Researcher: The target is a DUF1934 domain-containing protein from Cohnella: MNGSEPRRVRIELHSGGANGNGVAEYRGMLYPKPGGCYIRYEENDEGRGRCSVTFKRDESGLTLLRHGEVQAEQSFRPGQRTAGWYASPAGRLRLEMDTFALVSKERAADGLADGPEQGDEDGKGNDAADGLELSIEWQYDLWVNDEKTDRFDLRLMIWEDNES

The starting nanobody is: QVQLQESGGGLVQPGGSLRLSCAASGYDGSLTWANWVRQAPGEGREWVSGINTIFDPTYYADSVKGRFTIARDNVKNTLYLLMDSLKSDDTAVYYCARAHKRTPDVDELDYWGQGTQVTVSS

In silico complex, binder last:
Amino acid sequence: MNGSEPRRVRIELHSGGANGNGVAEYRGMLYPKPGGCYIRYEENDEGRGRCSVTFKRDESGLTLLRHGEVQAEQSFRPGQRTAGWYASPAGRLRLEMDTFALVSKERAADGLADGPEQGDEDGKGNDAADGLELSIEWQYDLWVNDEKTDRFDLRLMIWEDNES
Amino acid sequence: QVQLQESGGGLVQPGGSLRLSCAASGYDGSLTWANWVRQAPGEGREWVSGINTIFDPTYYADSVKGRFTIARDNVKNTLYLLMDSLKSDDTAVYYCARAHKRTPDVDELDYWGQGTQVTVSS
């Protein structure tokens, strides 16, 4: 991740499923770091209360942290089954995530993001042209208290936020 | 014993808004698939929206996308449906329902509330 300064970003989280696709939209901050970044935003939806969310992206994968009225930690490591947890006033849950794939793309330091990967991405490269900073796609199965629940197909998309 | 109870229904004009609530008594955190389903008079049950209580992405039927918002309050163990831009064909009894795993099939949802009536008319 390039650019040494934190940046304001627009965030879209897309999810696929049998009942159609879900989208959630947020505004937050991207904090570059060697080998990755943090993305932070506030969940401030009615009924959820306030919760600060952090996605940490590094070479090992992706980690989701929640702090606020609920607490959570989930790690997504490609090809691995990882343990996590989710805690609320109603109780604590043990989580497992079996991540099949995780692919990320990021804007290059010189502002041209789609060239370095053998110059031969599958032809989907307009990310640099529209201000896209980062996209992460991952797929996993979720277990809650040892019971398999669902499969997720997620895409986190991060754009520059040039509005004040 | 998990019990679900809806509230918040009522009469509203087209273009109006309502917020439905579903309180769950008894804690069962493994019922992670939480849903709103509706049934118009003389029609079958139509899945409206769902949320996994652990992870944030929400799911909507095409007929309500952009108008309805599902949300949860983990402190109160309550599920919400925020309905905006209501239309006459949104008139129905609205149910909350839970299951252990996500399924698109309303016949596979295991726990149901009693329903709350929403009527949209001018």

Modeller: All structures and binding outcomes here are computed predictions, not measurements.

Researcher: The first step makes Asn52Asp and His100Glu in the binder. What happens?

Modeller: Asn52 in CDR2 rests against target Phe152, and His100 in CDR3 grazes target Glu147 and Thr149. The pair ranks far worse than the start, with no reliable pose. Added negative charge near target Glu147 may be unwelcome.

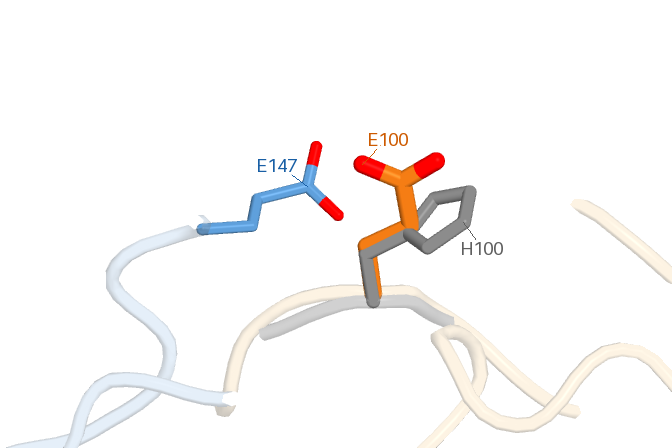
His100Glu is overlaid on the parent's pose near target Glu147, with the old side chain gray, the new orange and target residues blue. Here and below, any dashes link polar atoms that lie close in one sampled model; the text goes by what most predictions agree on, which may be fewer bonds.

Researcher: What about Ile54Glu with Phe55Trp in CDR2?

Modeller: Ile54 contacts target Tyr86 and Leu95, while binder Phe55 sits among target Leu13, Leu64, Phe152 and Leu154. This ranks far worse and cannot be placed confidently. That greasy patch probably resists a charge, a larger ring, or both.

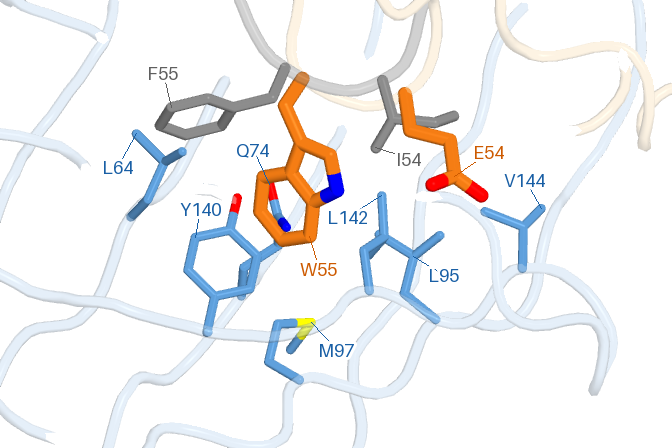
Ile54Glu and Phe55Trp are overlaid on the parent's pose near target Leu64 and Leu95.

Researcher: And Lys101Asn alone?

Modeller: Lys101 in CDR3 just reaches target Thr149. Replacing it ranks worse. The pose becomes uncertain, which so faint a contact does not explain.

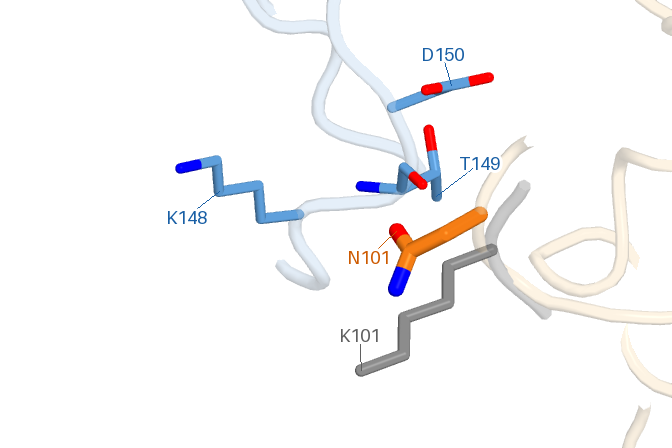
Lys101Asn is shown with target Lys148, Thr149 and Asp150.

Researcher: How does Asp56Gln fare?

Modeller: Asp56 in CDR2 has a salt bridge to target Arg66 and a backbone hydrogen bond to target Arg48, but presses against the target's acidic Glu43. The mutant ranks better and becomes the parent. Gln56 hydrogen-bonds to target Tyr26, and relief of charge repulsion probably outweighs the lost bridge.

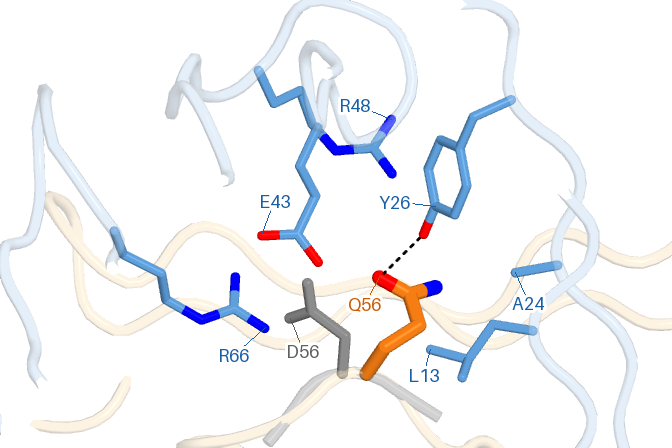
Asp56Gln appears among target Tyr26, Glu43, Arg48 and Arg66.

Researcher: What do Phe55Tyr and Tyr59Arg do?

Modeller: Binder Phe55 occupies the hydrophobic patch, and Tyr59, also in CDR2, leans on target Asn19. Together the mutations rank far worse, without a trustworthy pose. Burying a hydroxyl at position 55 could be costly, though the arginine may contribute.

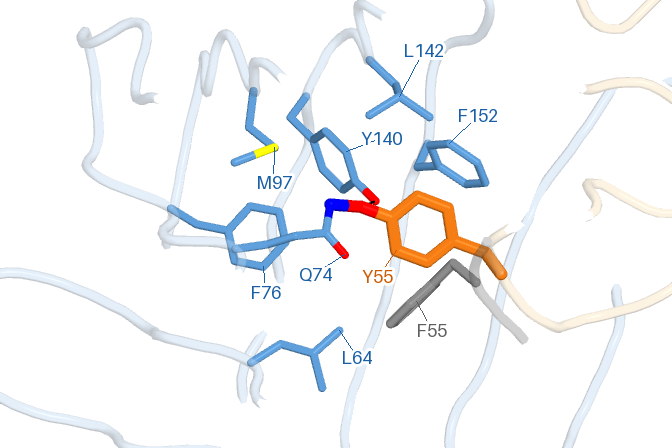
Phe55Tyr is drawn with target Leu64, Leu142 and Phe152.

Researcher: Suppose Tyr59Arg comes with Arg102Leu.

Modeller: Besides Tyr59, this replaces CDR3's Arg102, which forms a salt bridge with target Asp150 and hydrogen bonds with the target backbone at Thr149 and Arg151. It ranks worse. Arg59 bonds to the backbone of target Gly20, but Leu102 only brushes Asp150, so the lost polar contacts may outweigh the gains.

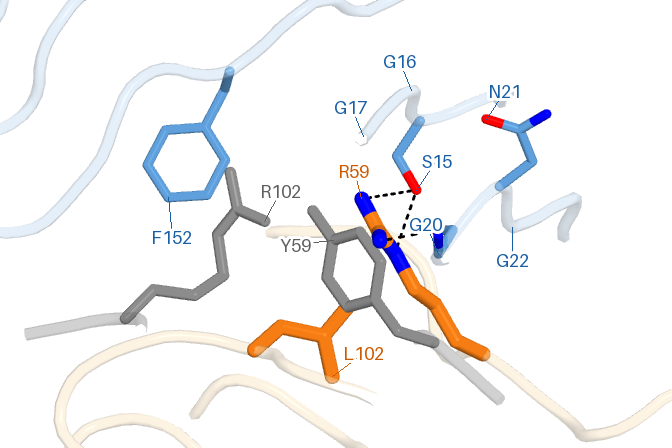
Tyr59Arg and Arg102Leu appear with target Gly20, Asn21 and Phe152.

Researcher: And Ser30Ile with Pro104Val?

Modeller: Ser30 in CDR1 skims target Leu93, Val144 and Asn145, and Pro104 in CDR3 skims target Asn19. The variant ranks worse. Ile30 stays peripheral and Val104 settles against Asn19, so the contacts offer no clear reason.

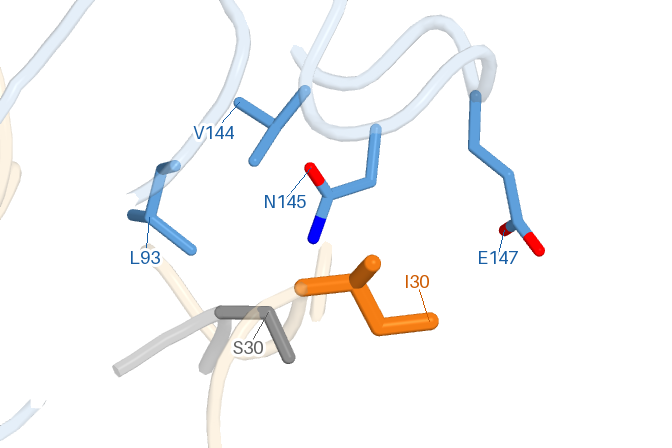
Ser30Ile is shown near target Leu93, Val144 and Glu147.

Researcher: What comes of Arg102Gly and Thr103Leu?

Modeller: Arg102 has its salt bridge to target Asp150, while neighbouring Thr103 has no consistent partner. This pair ranks better and is carried forward. Gly102 and Leu103 hydrogen-bond through their backbones to target Asp150 and Asn19 respectively, and binder Trp33 gains contact with both. Removing the long arginine may let the surfaces settle together, but neither mutation is tested alone.

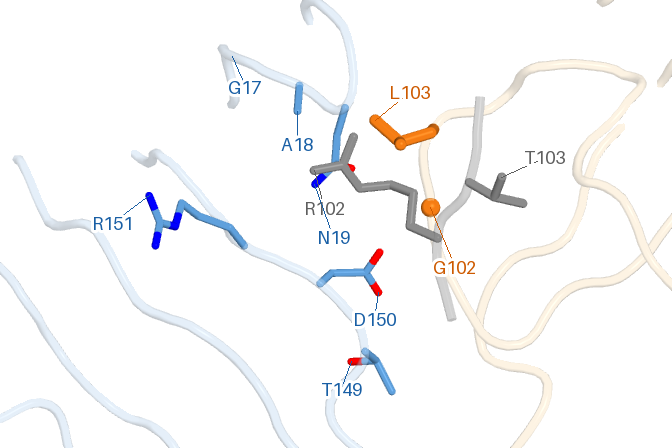
Arg102Gly and Thr103Leu appear beside target Asn19 and Asp150.

Researcher: How about Ile51Asn and Leu103Trp?

Modeller: Ile51 in CDR2 makes no lasting target contact, and Leu103 uses its backbone to hold target Asn19. The result ranks far worse, with no dependable pose. Asparagine might disturb the nanobody's own packing, or tryptophan might crowd CDR3.

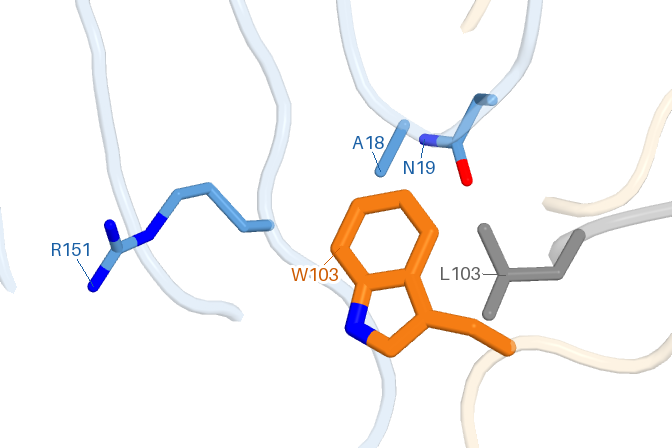
Leu103Trp is overlaid on the parent's pose near target Ala18, Asn19 and Arg151.

Researcher: And Gly29Arg with Ser30Gly?

Modeller: Both CDR1 residues lightly touch target Leu93, and Ser30 also reaches target Val144. Changing them ranks far worse and leaves the placement uncertain. Glycine permits unusual backbone angles, so moving it may reshape the loop.

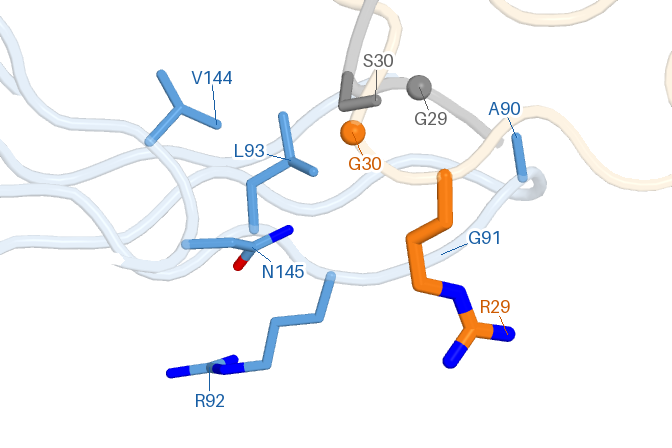
Gly29Arg and Ser30Gly are drawn with target Arg92, Leu93 and Val144.

Researcher: What does Asn52Asp do alongside Thr58Ser?

Modeller: In CDR2, Asn52 now only grazes target Asp150 and Phe152, and Thr58 grazes target Gly22 and Val23. This ranks far worse, with no convincing pose. Both Asp52 variants fare badly, suggesting repulsion from target Asp150, although each carries a second mutation.

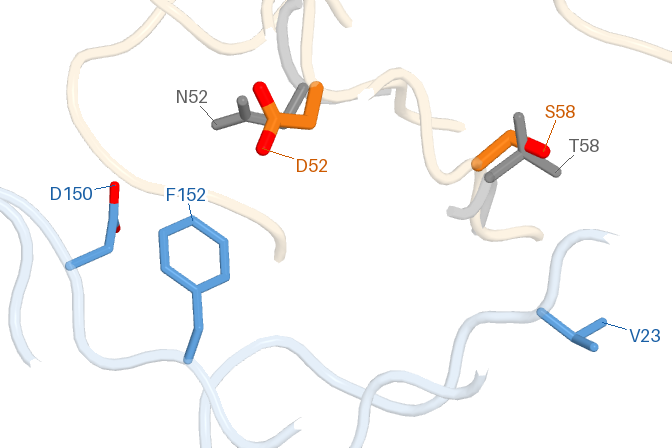
Asn52Asp and Thr58Ser are overlaid on the parent's pose near target Val23, Asp150 and Phe152.

Researcher: And Gln56Glu alone?

Modeller: In this parent, Gln56 lies against target Glu43. Glutamate ranks worse. It gains a salt bridge to target Arg66 and a hydrogen bond to target Tyr26, but puts negative charge back beside Glu43, and binder Phe55 loses contact with target Leu13. Glutamine outranks both acids, which points to charge as the problem.

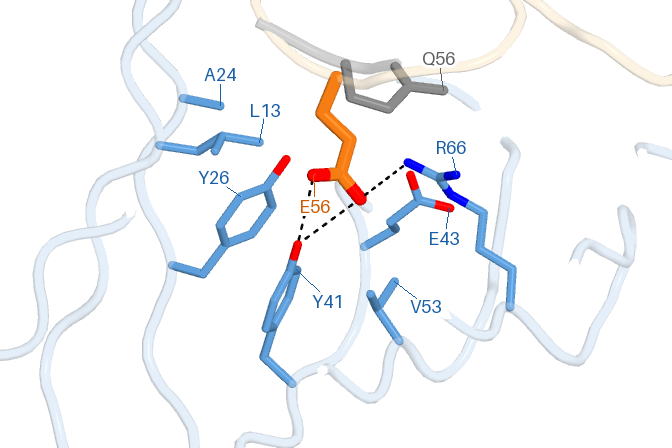
Gln56Glu appears among target Tyr26, Glu43 and Arg66.

Researcher: What follows from Tyr27Thr and Ile51Thr?

Modeller: Tyr27 in CDR1 rests on target Ala90, while Ile51 has no regular target partner. The combination ranks far worse and yields no reliable pose. Losing the ring's contact could matter, as could another polar replacement for Ile51.

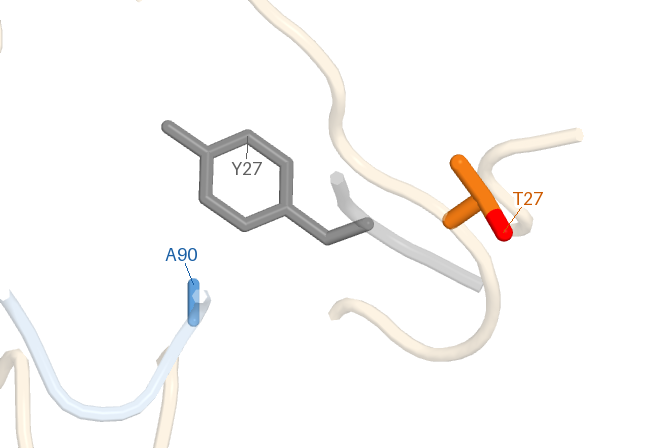
Tyr27Thr is overlaid on the parent's pose beside target Ala90.

Researcher: How do Leu103Thr and Pro104Arg compare with the parent?

Modeller: Leu103 bonds through its backbone to target Asn19, which Pro104 hardly reaches. Ranking better, this variant becomes the parent. Thr103 keeps that bond, while Arg104 lies against Asn19 and hydrogen-bonds to its backbone. A fuller hold on this target loop plausibly helps, though the credit belongs to the pair.

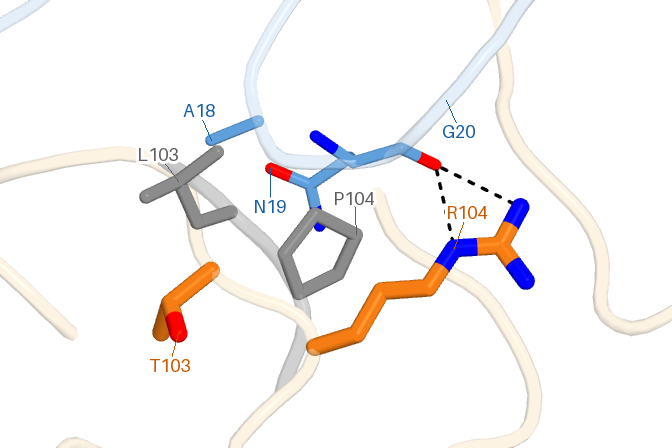
Leu103Thr and Pro104Arg are shown with target Ala18, Asn19 and Gly20.

Researcher: And Tyr59Ser with Arg104Asn?

Modeller: Tyr59 now hydrogen-bonds to target Ser15 and lies along the target from Asn19 to Gly22, while Arg104 holds target Asn19. This step ranks far worse. Ser59 keeps only the Asn19 contact, and Asn104 merely brushes target Ala18 and Asn19. The shorter side chains probably cover too little of the loop.

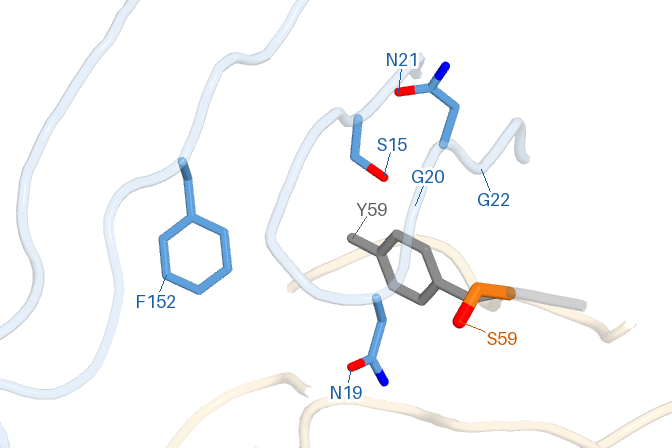
Tyr59Ser is drawn with target Ser15 and Asn19 through Gly22.

Researcher: What about Gln56Gly and Thr58Asn?

Modeller: Gln56 now only skims target Glu43 and Arg66, and Thr58 skims target Asn21 through Val23. The pair ranks better and is kept as the parent. Both new residues touch the target lightly, but binder Pro57 between them gains packing against target Val23. The mutations may jointly help this turn seat more closely.

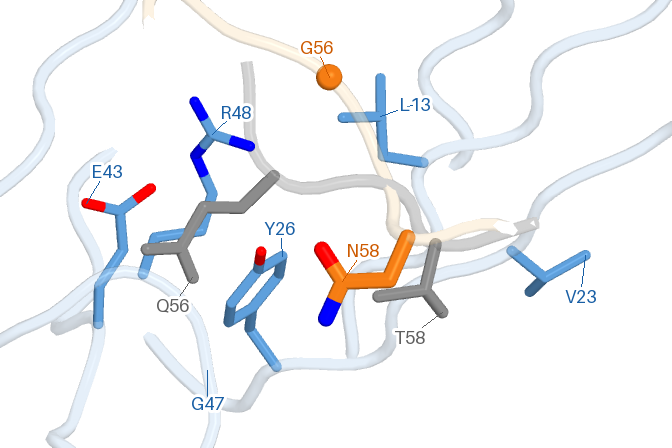
Gln56Gly and Thr58Asn appear with target Leu13, Val23, Glu43 and Arg48.

Researcher: And Asn52Phe with Arg104Gly?

Modeller: Asn52 makes marginal contact with target Asp150 and Phe152, and Arg104 rests on target Asn19. These mutations rank far worse. Phe52 meets target Leu142 and Phe152, with a backbone bond to target Arg48, and Gly104 bonds to Asn19. The contacts do not readily explain so large a drop, though the arginine's packing disappears and binder Val75 leaves target Glu69.

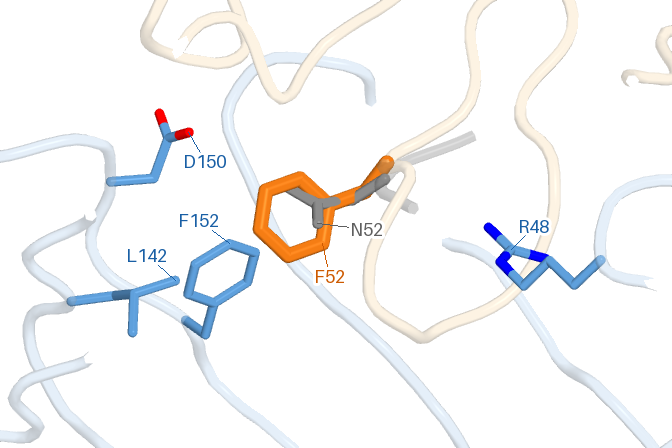
Asn52Phe is shown among target Arg48, Leu142, Asp150 and Phe152.

Researcher: Which design is best overall?

Modeller: The one carrying Asp56Gly, Thr58Asn, Arg102Gly and Pro104Arg relative to the start, with position 103 back at threonine. It ranks far better than the start and has a confidently predicted interface: QVQLQESGGGLVQPGGSLRLSCAASGYDGSLTWANWVRQAPGEGREWVSGINTIFGPNYYADSVKGRFTIARDNVKNTLYLLMDSLKSDDTAVYYCARAHKGTRDVDELDYWGQGTQVTVSS

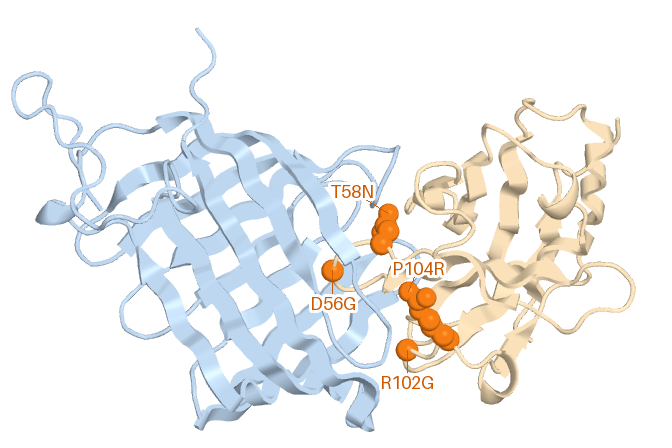
The final complex shows the target in pale blue and the binder in pale orange, with side chains that differ from the start as orange spheres.

Researcher: What does this target want from a binder?

Modeller: The predictions favor a hydrophobic CDR2 against the target's strands. Binder Ile54 meets target Tyr86, Leu93 and Leu95, binder Phe55 meets target Leu13, Phe55, Leu64 and Leu154, and binder Pro57 lies over target Val23 and its neighbours. Position 56 does better uncharged, even at the cost of a salt bridge, and the best design pairs glycine there with Asn58.

Around that core, they favor Tyr59 and Arg104, large side chains that can cover and hydrogen-bond to the region around target Asn19. They also favor Lys101 against target Thr149 and a small residue at 102, whose backbone bonds to target Asp150.

The clearest things to avoid are an acid at 56 and asparagine at 101. Paired mutations also argue, less directly, against charge or extra bulk in the hydrophobic core, polar residues at 51, and replacing binder Tyr27, Gly29, Asn52 or Tyr59.